Engineer: The site on this phage gp6-like head-tail connector protein from Sphingobacterium mixes nonpolar helical surface with small polar residues and a cluster of acids. How does a minibinder cover the greasy parts without stranding a polar group away from water?

The target sequence is: MAFPTLEEVKAHMNLTGIDDFDMILDMYLQAAKADAENISGRNFSNPLDENYEEPNSSIKVAILTRVATSFDCRQDNDEEGQKEAVNASIFIFRQYSKRPIF

The starting binder, 67 residues long, is: SIEPDNALNELERVAKASKKRKFAQKLARYYRTIVKMLEAEAETSQERQDVVDVAKLFTEFIRTLDQ

Structure prediction before any mutation:
């Protein structure tokens, strides 16, 4: 399964056909993808890499949930909620790290 | 087996009881929507276990917010 696309994000948020938030949603999506790779130590982006693997459903759910929750918190002017949405995803990505970080 | 529903029910219960309820209930609500769409497309047991694992991990995360 590939990384979530912007259109998948929008579908889960009931924003299909609405492009007003595409830039901010894409920003959240790219940040979540970067964190997923960096924290797990996995390569989900380049299928030509010998270490490439498709993200599993847990990674995909963590990314989608983070983007939706972060955006909702931002619209509510809830800075703490935005931070906690990011932290929730990081908690998930650490469980899928190839090596523990001590 | 209804393991995904049990894990989601526990997540929602913990979120409702959290000191950070506003955030935790948003997280649980989006998790429910996303997982239901993915389960409709899920092939079999590993994808279902992945769903259960995420719900349990989010529940654990919410509990740490209350500490």

Analyst: It approaches with its second and third helices and a loop. Every structure and binding outcome here comes from prediction, not measurement. Each mutant is built on the best design so far, the incumbent, and compared with it.

Engineer: Does Y31→T in the binder reduce binding to the target?

Analyst: No, it increases predicted binding, and the mutant becomes the incumbent. The tyrosine on helix 2 rests against target V61, whereas threonine only grazes target T65. Binder L27 also loses packing on target T65, T69 and A88. Lost contacts don't explain a gain, though the ring may be too bulky here.

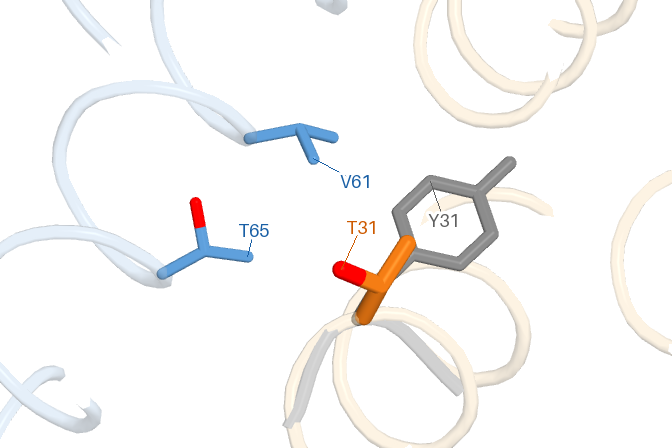
Y31→T near target V61 and T65, with the old side chain gray, the new one orange and target residues blue. The close-ups each come from a single predicted structure, whose polar contacts are dashed; some don't hold up in repeat predictions, and the text doesn't count them.

Engineer: Is Y30→R/M37→S an improvement over the incumbent?

Analyst: Yes, a predicted improvement, and both helix 2 substitutions carry forward. Arginine keeps the packing on target A68, gives up that on T69 and D72, and replaces a hydrogen bond to D72 with a salt bridge. Serine hardly reaches target H12, where methionine packs. Binder K20 and K26 lose salt bridges to target E80 and D72, respectively. The new charge pair may help, but neither substitution is tested alone.

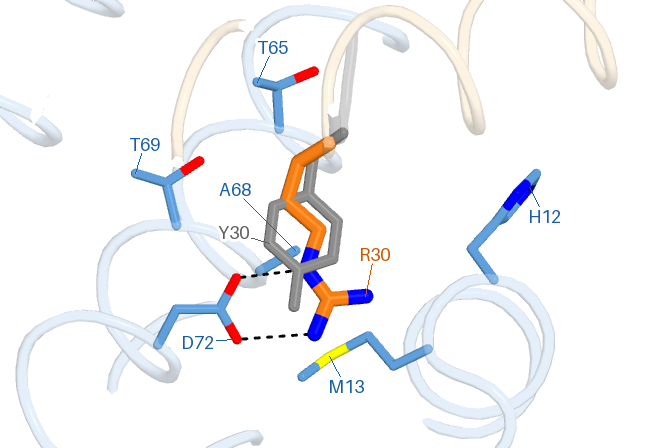
Y30→R with target residues including A68, T69 and D72.

Engineer: Is F61→M a gain-of-affinity substitution?

Analyst: No, computed affinity is about the same, so F61 stays. On helix 3, methionine still lies against target A88 and F91 but lets go of N87. A flexible nonpolar chain seems an adequate stand-in for the ring.

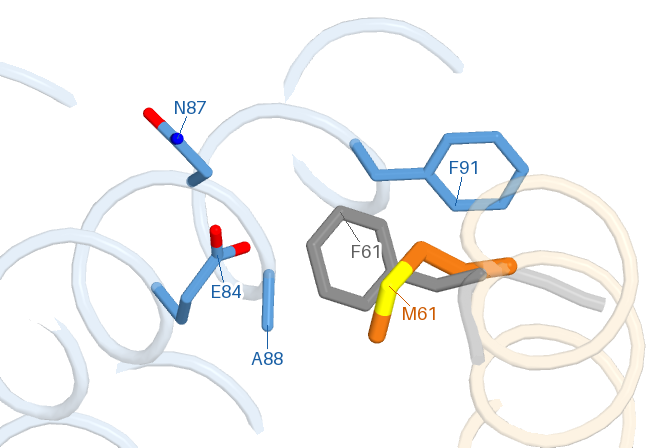
F61→M with target E84, N87, A88 and F91.

Engineer: Does F58→L reduce binding?

Analyst: No, predicted binding holds, and the incumbent stands. The helix 3 phenylalanine spans target T65, A88 and I92, while leucine reaches only I92. Binder T31 now packs against target T65, which may compensate.

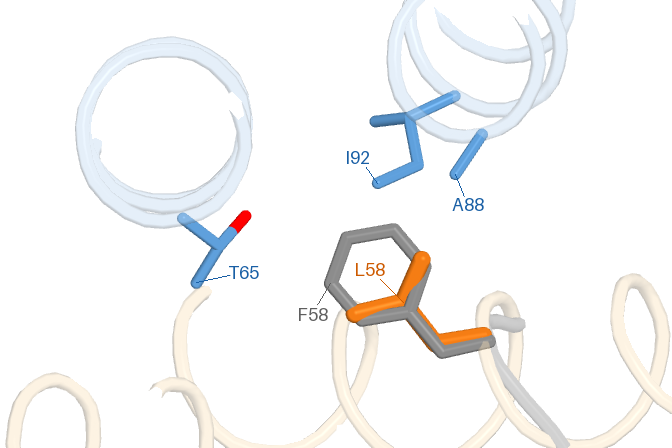
F58→L with target T65, A88 and I92.

Engineer: Is the F58→Y mutant better than the incumbent?

Analyst: No, it is modelled as on par and isn't kept. Tyrosine covers the same target residues, T65, A88 and I92, so the hydroxyl appears to fit without adding anything useful.

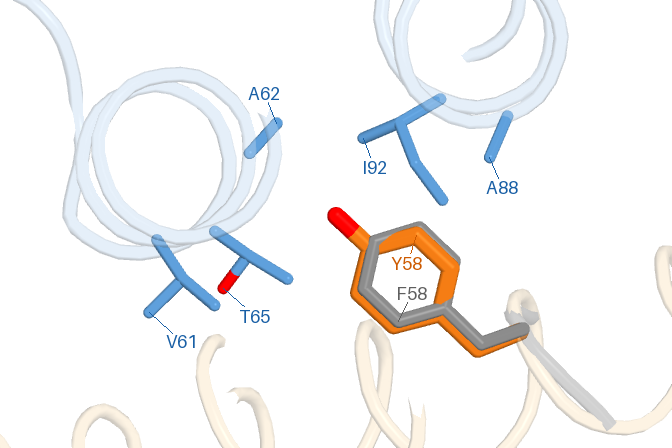
F58→Y with target V61, A62, T65, A88 and I92.

Engineer: Does L27→S/F61→M gain affinity?

Analyst: No, expected affinity is essentially unchanged, and neither is retained. On helix 2, leucine's packing against target T69 dwindles to serine's faint contact with T65 and T69. Methionine trades target N87 for I92 while keeping A88 and F91. Binder K26 loses packing as binder L57 and F58 gain some, so opposing effects could be cancelling.

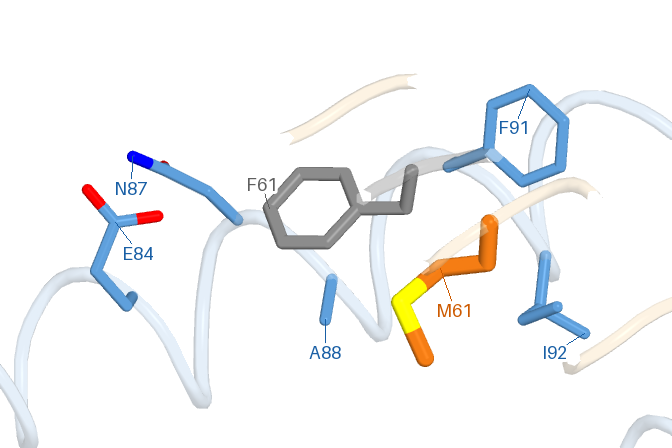
F61→M with target E84, N87, A88, F91 and I92.

Engineer: Does E60→D weaken binding?

Analyst: No, binding holds in the prediction, and E60 remains. Either acid on helix 3 leans against target F91, so that contact survives a shorter side chain.

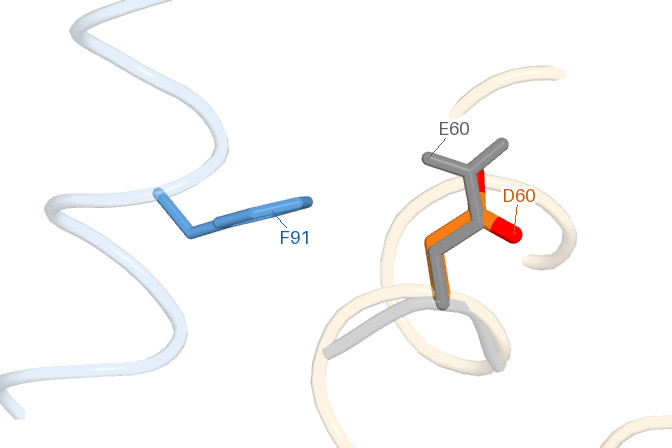
E60→D beside target F91.

Engineer: Does D50→K improve on the incumbent?

Analyst: No, it is predicted to be level, so D50 stays. Packing from this helix 3 position shifts from target S57 to N56, while its backbone hydrogen bond to target S58 persists. A backbone bond needs no particular side chain, which may be why charge reversal is tolerated.

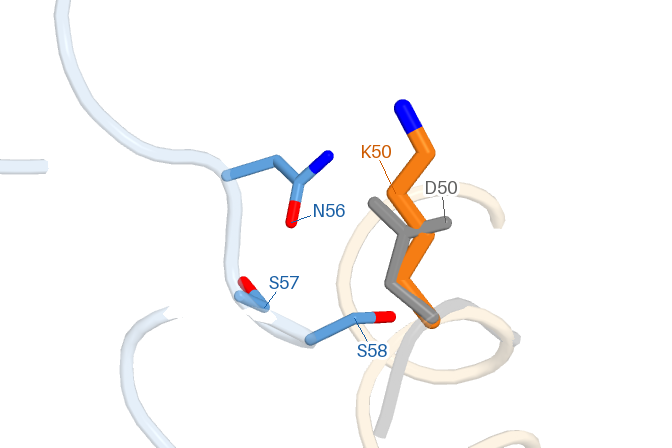
D50→K with target N56, S57 and S58.

Engineer: Does K20→V raise affinity?

Analyst: No, modelled affinity hardly moves, and K20 is kept. The loop lysine forms a salt bridge with target E84, and valine makes no lasting contact. That bridge may be worth little, as is common when water competes for the charges.

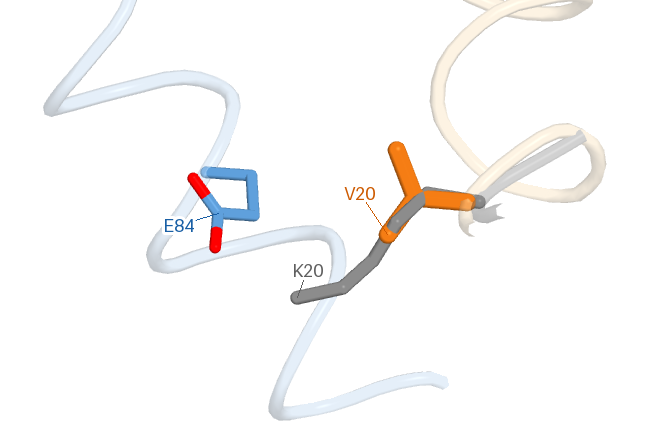
K20→V near target E84.

Engineer: Does F61→S reduce binding?

Analyst: No, computed binding holds, though the incumbent stays. Serine retains target F91 but loses N87 and A88, and binder L57 also comes away from target F91. Together with the methionine result, this suggests that position 61 doesn't need a large side chain.

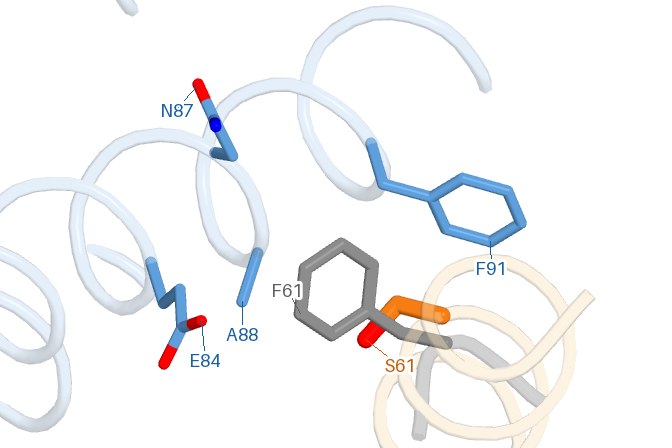
F61→S with target E84, N87, A88 and F91.

Engineer: Is the T33→I mutant an improvement?

Analyst: No, the prediction puts it on par, so T33 remains. Both side chains on helix 2 merely brush target H12, and the added nonpolar surface apparently finds little to cover.

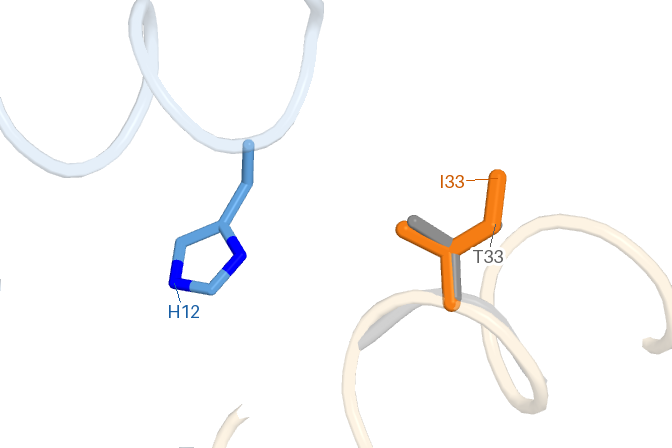
T33→I near target H12.

Engineer: Is N6→K a gain-of-affinity substitution?

Analyst: No, predicted affinity is much the same, and it isn't adopted. This position lies on helix 1, where neither asparagine nor lysine keeps in contact with the target.

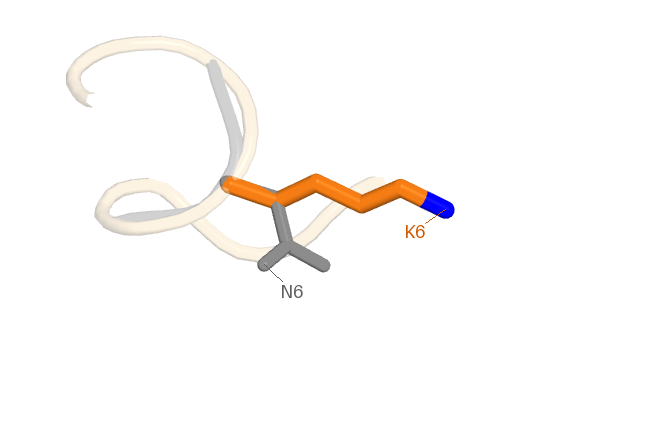
N6→K, with no target residue close enough to draw.

Engineer: Does V51→L reduce binding?

Analyst: No, it increases predicted binding, and this mutant is the new incumbent. Valine on helix 3 only skims target S57 and V61, while the longer leucine settles against S57. Binder D50 adds packing on target N56 and a hydrogen bond to the backbone of target S57. Binder V35 also takes over from L38 in contacting target V61. The extra reach plausibly seats this end of the interface better.

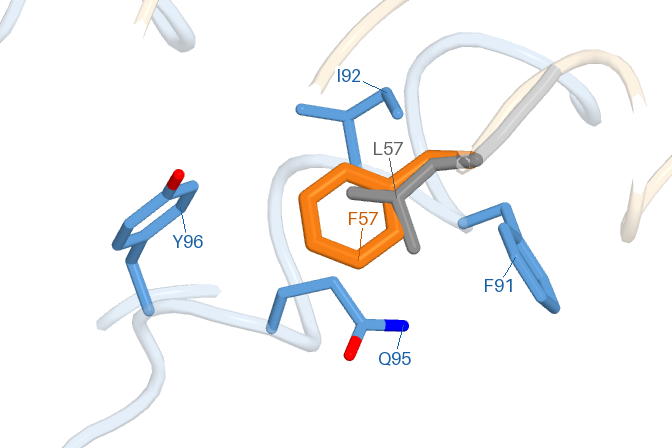
L57→F with target F91, I92, Q95 and Y96.

Engineer: That skips a mutant made just before V51→L. Is L57→F an improvement over the earlier incumbent, which still has V51?

Analyst: No, it is predicted to be on par and isn't kept. Leucine and phenylalanine on helix 3 both lie against target F91, I92 and Q95, so the ring reaches nothing new. V51→L therefore carries forward with L57 intact.

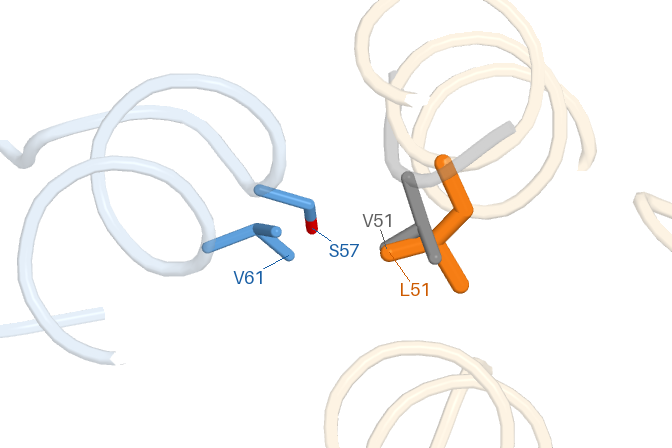
V51→L with target S57 and V61.

Engineer: Does V35→R gain affinity?

Analyst: No, it reduces predicted affinity, so V35 stays. Valine on helix 2 packs against target V61, while arginine finds no steady partner. A long, charged side chain probably suits this nonpolar spot poorly. Binder D50 also loses its hydrogen bond to the backbone of target S57, although binder L38 gains packing on target H12.

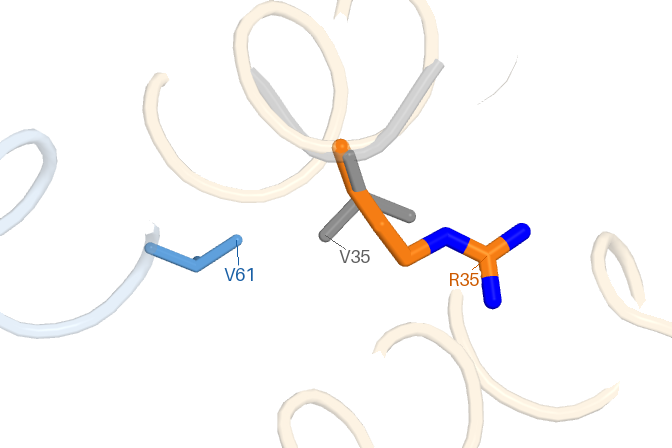
V35→R near target V61.

Engineer: Does E60→F weaken binding?

Analyst: No, modelled binding holds, and E60 stays. Phenylalanine rests on target F91 just as both acids do, and binder L65 gains contact with target E84. The hydrogen bond from binder D50 to target S57 disappears here too, so its loss alone may not explain the V35→R result.

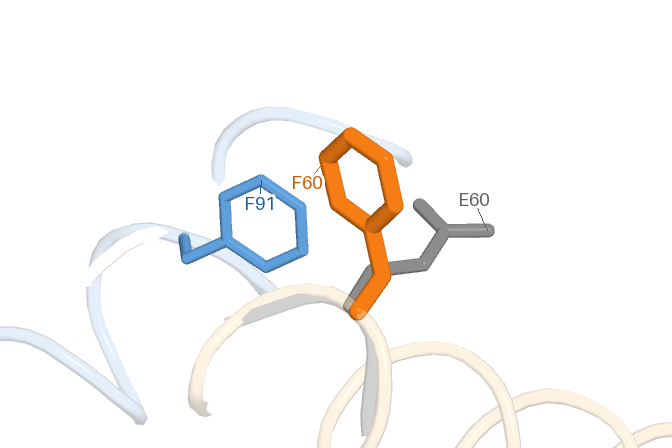
E60→F beside target F91.

Engineer: Is the T31→S mutant better than the incumbent?

Analyst: No, it is computed to be on par, and T31 remains. Serine, like threonine, only grazes target T65. That fits the idea that the earlier gain comes from removing tyrosine's bulk.

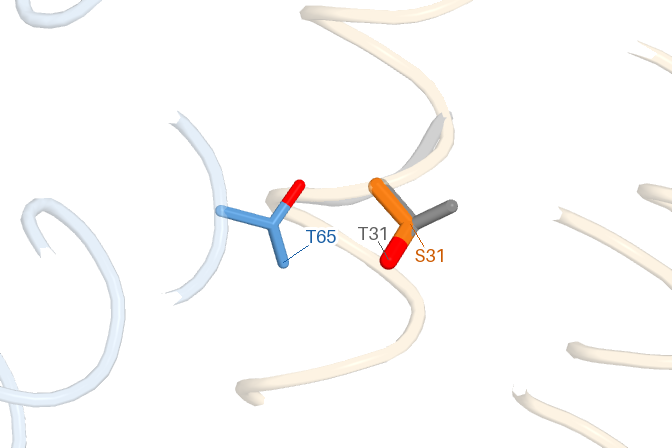
T31→S near target T65.

Engineer: Does Q25→E/T64→L raise affinity?

Analyst: No, expected affinity is about the same, and neither is kept. Position 25 on helix 2 has no lasting target contact either way. On helix 3, leucine reaches target F91, which threonine does not, and binder L65 meets target E84. The added contacts bring the pair no evident benefit.

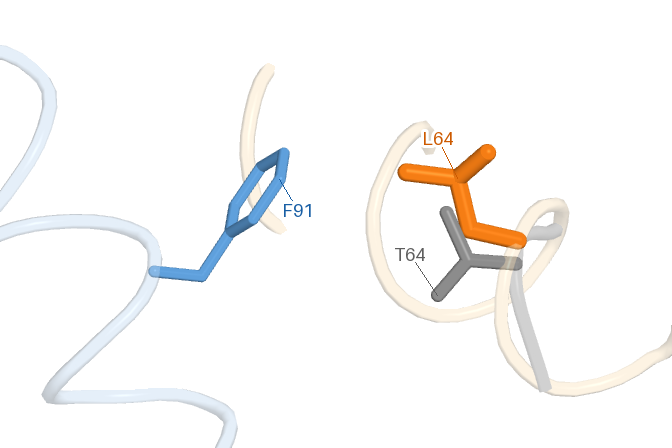
T64→L beside target F91.

Engineer: Does R30→H reduce binding?

Analyst: No, predicted binding holds, and R30 stays. Histidine keeps target A68, adds T69, and hydrogen-bonds to D72 in place of the salt bridge. A full positive charge therefore seems unnecessary, which cautions against crediting the Y30→R/M37→S gain to the bridge.

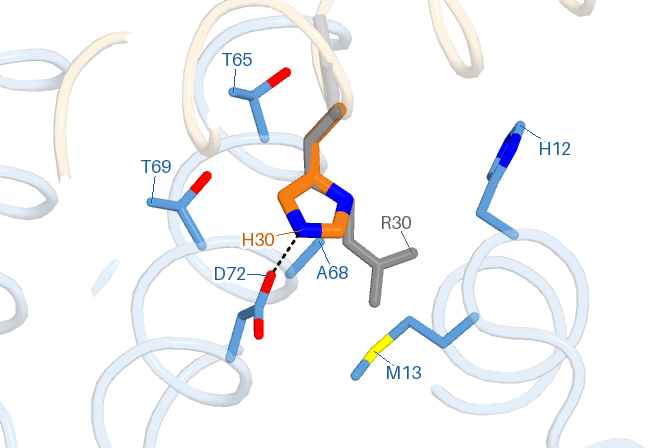
R30→H with target residues including A68, T69 and D72.

Engineer: Which design comes out best overall?

Analyst: The one carrying Y30→R/Y31→T/M37→S/V51→L. It is predicted to bind far better than the start, and its interface is modelled with confidence.

Its sequence is: SIEPDNALNELERVAKASKKRKFAQKLARRTRTIVKSLEAEAETSQERQDLVDVAKLFTEFIRTLDQ

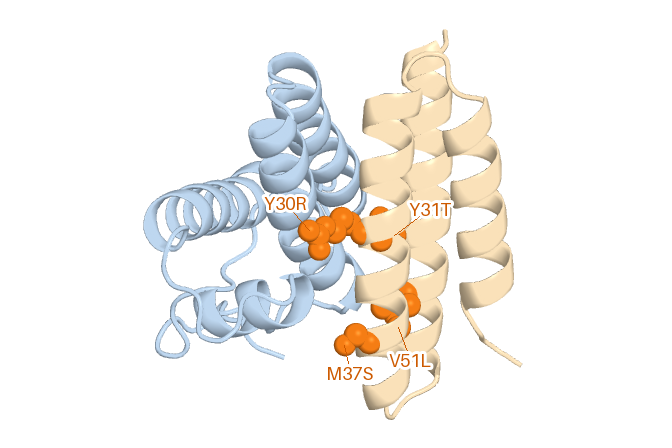
The whole final complex, with the target pale blue, the binder pale orange and side chains that differ from the start as orange spheres.

Engineer: What does this target want from a binder?

Analyst: The predictions favor nonpolar packing along helices 2 and 3, with polar partners for the acids. Binder F23 covers target T69, G81, E84 and A85, binder I34 and V54 converge on target V61, and binder K26 pairs with target D76, though none of these positions is varied. Binder L57 and F58 cover the area around target I92, and each accepts leucine or an aromatic ring.

The predictions also favor a small residue at binder position 31, leucine over valine at 51, and arginine or histidine at 30 facing target D72, in company with serine at 37. Binder positions 20, 50, 60 and 61 tolerate quite different side chains, and extra nonpolar bulk near target F91 brings no predicted gain. The choices to avoid are tyrosine at 31 and arginine at 35, where the modelled interface prefers a compact valine against target V61.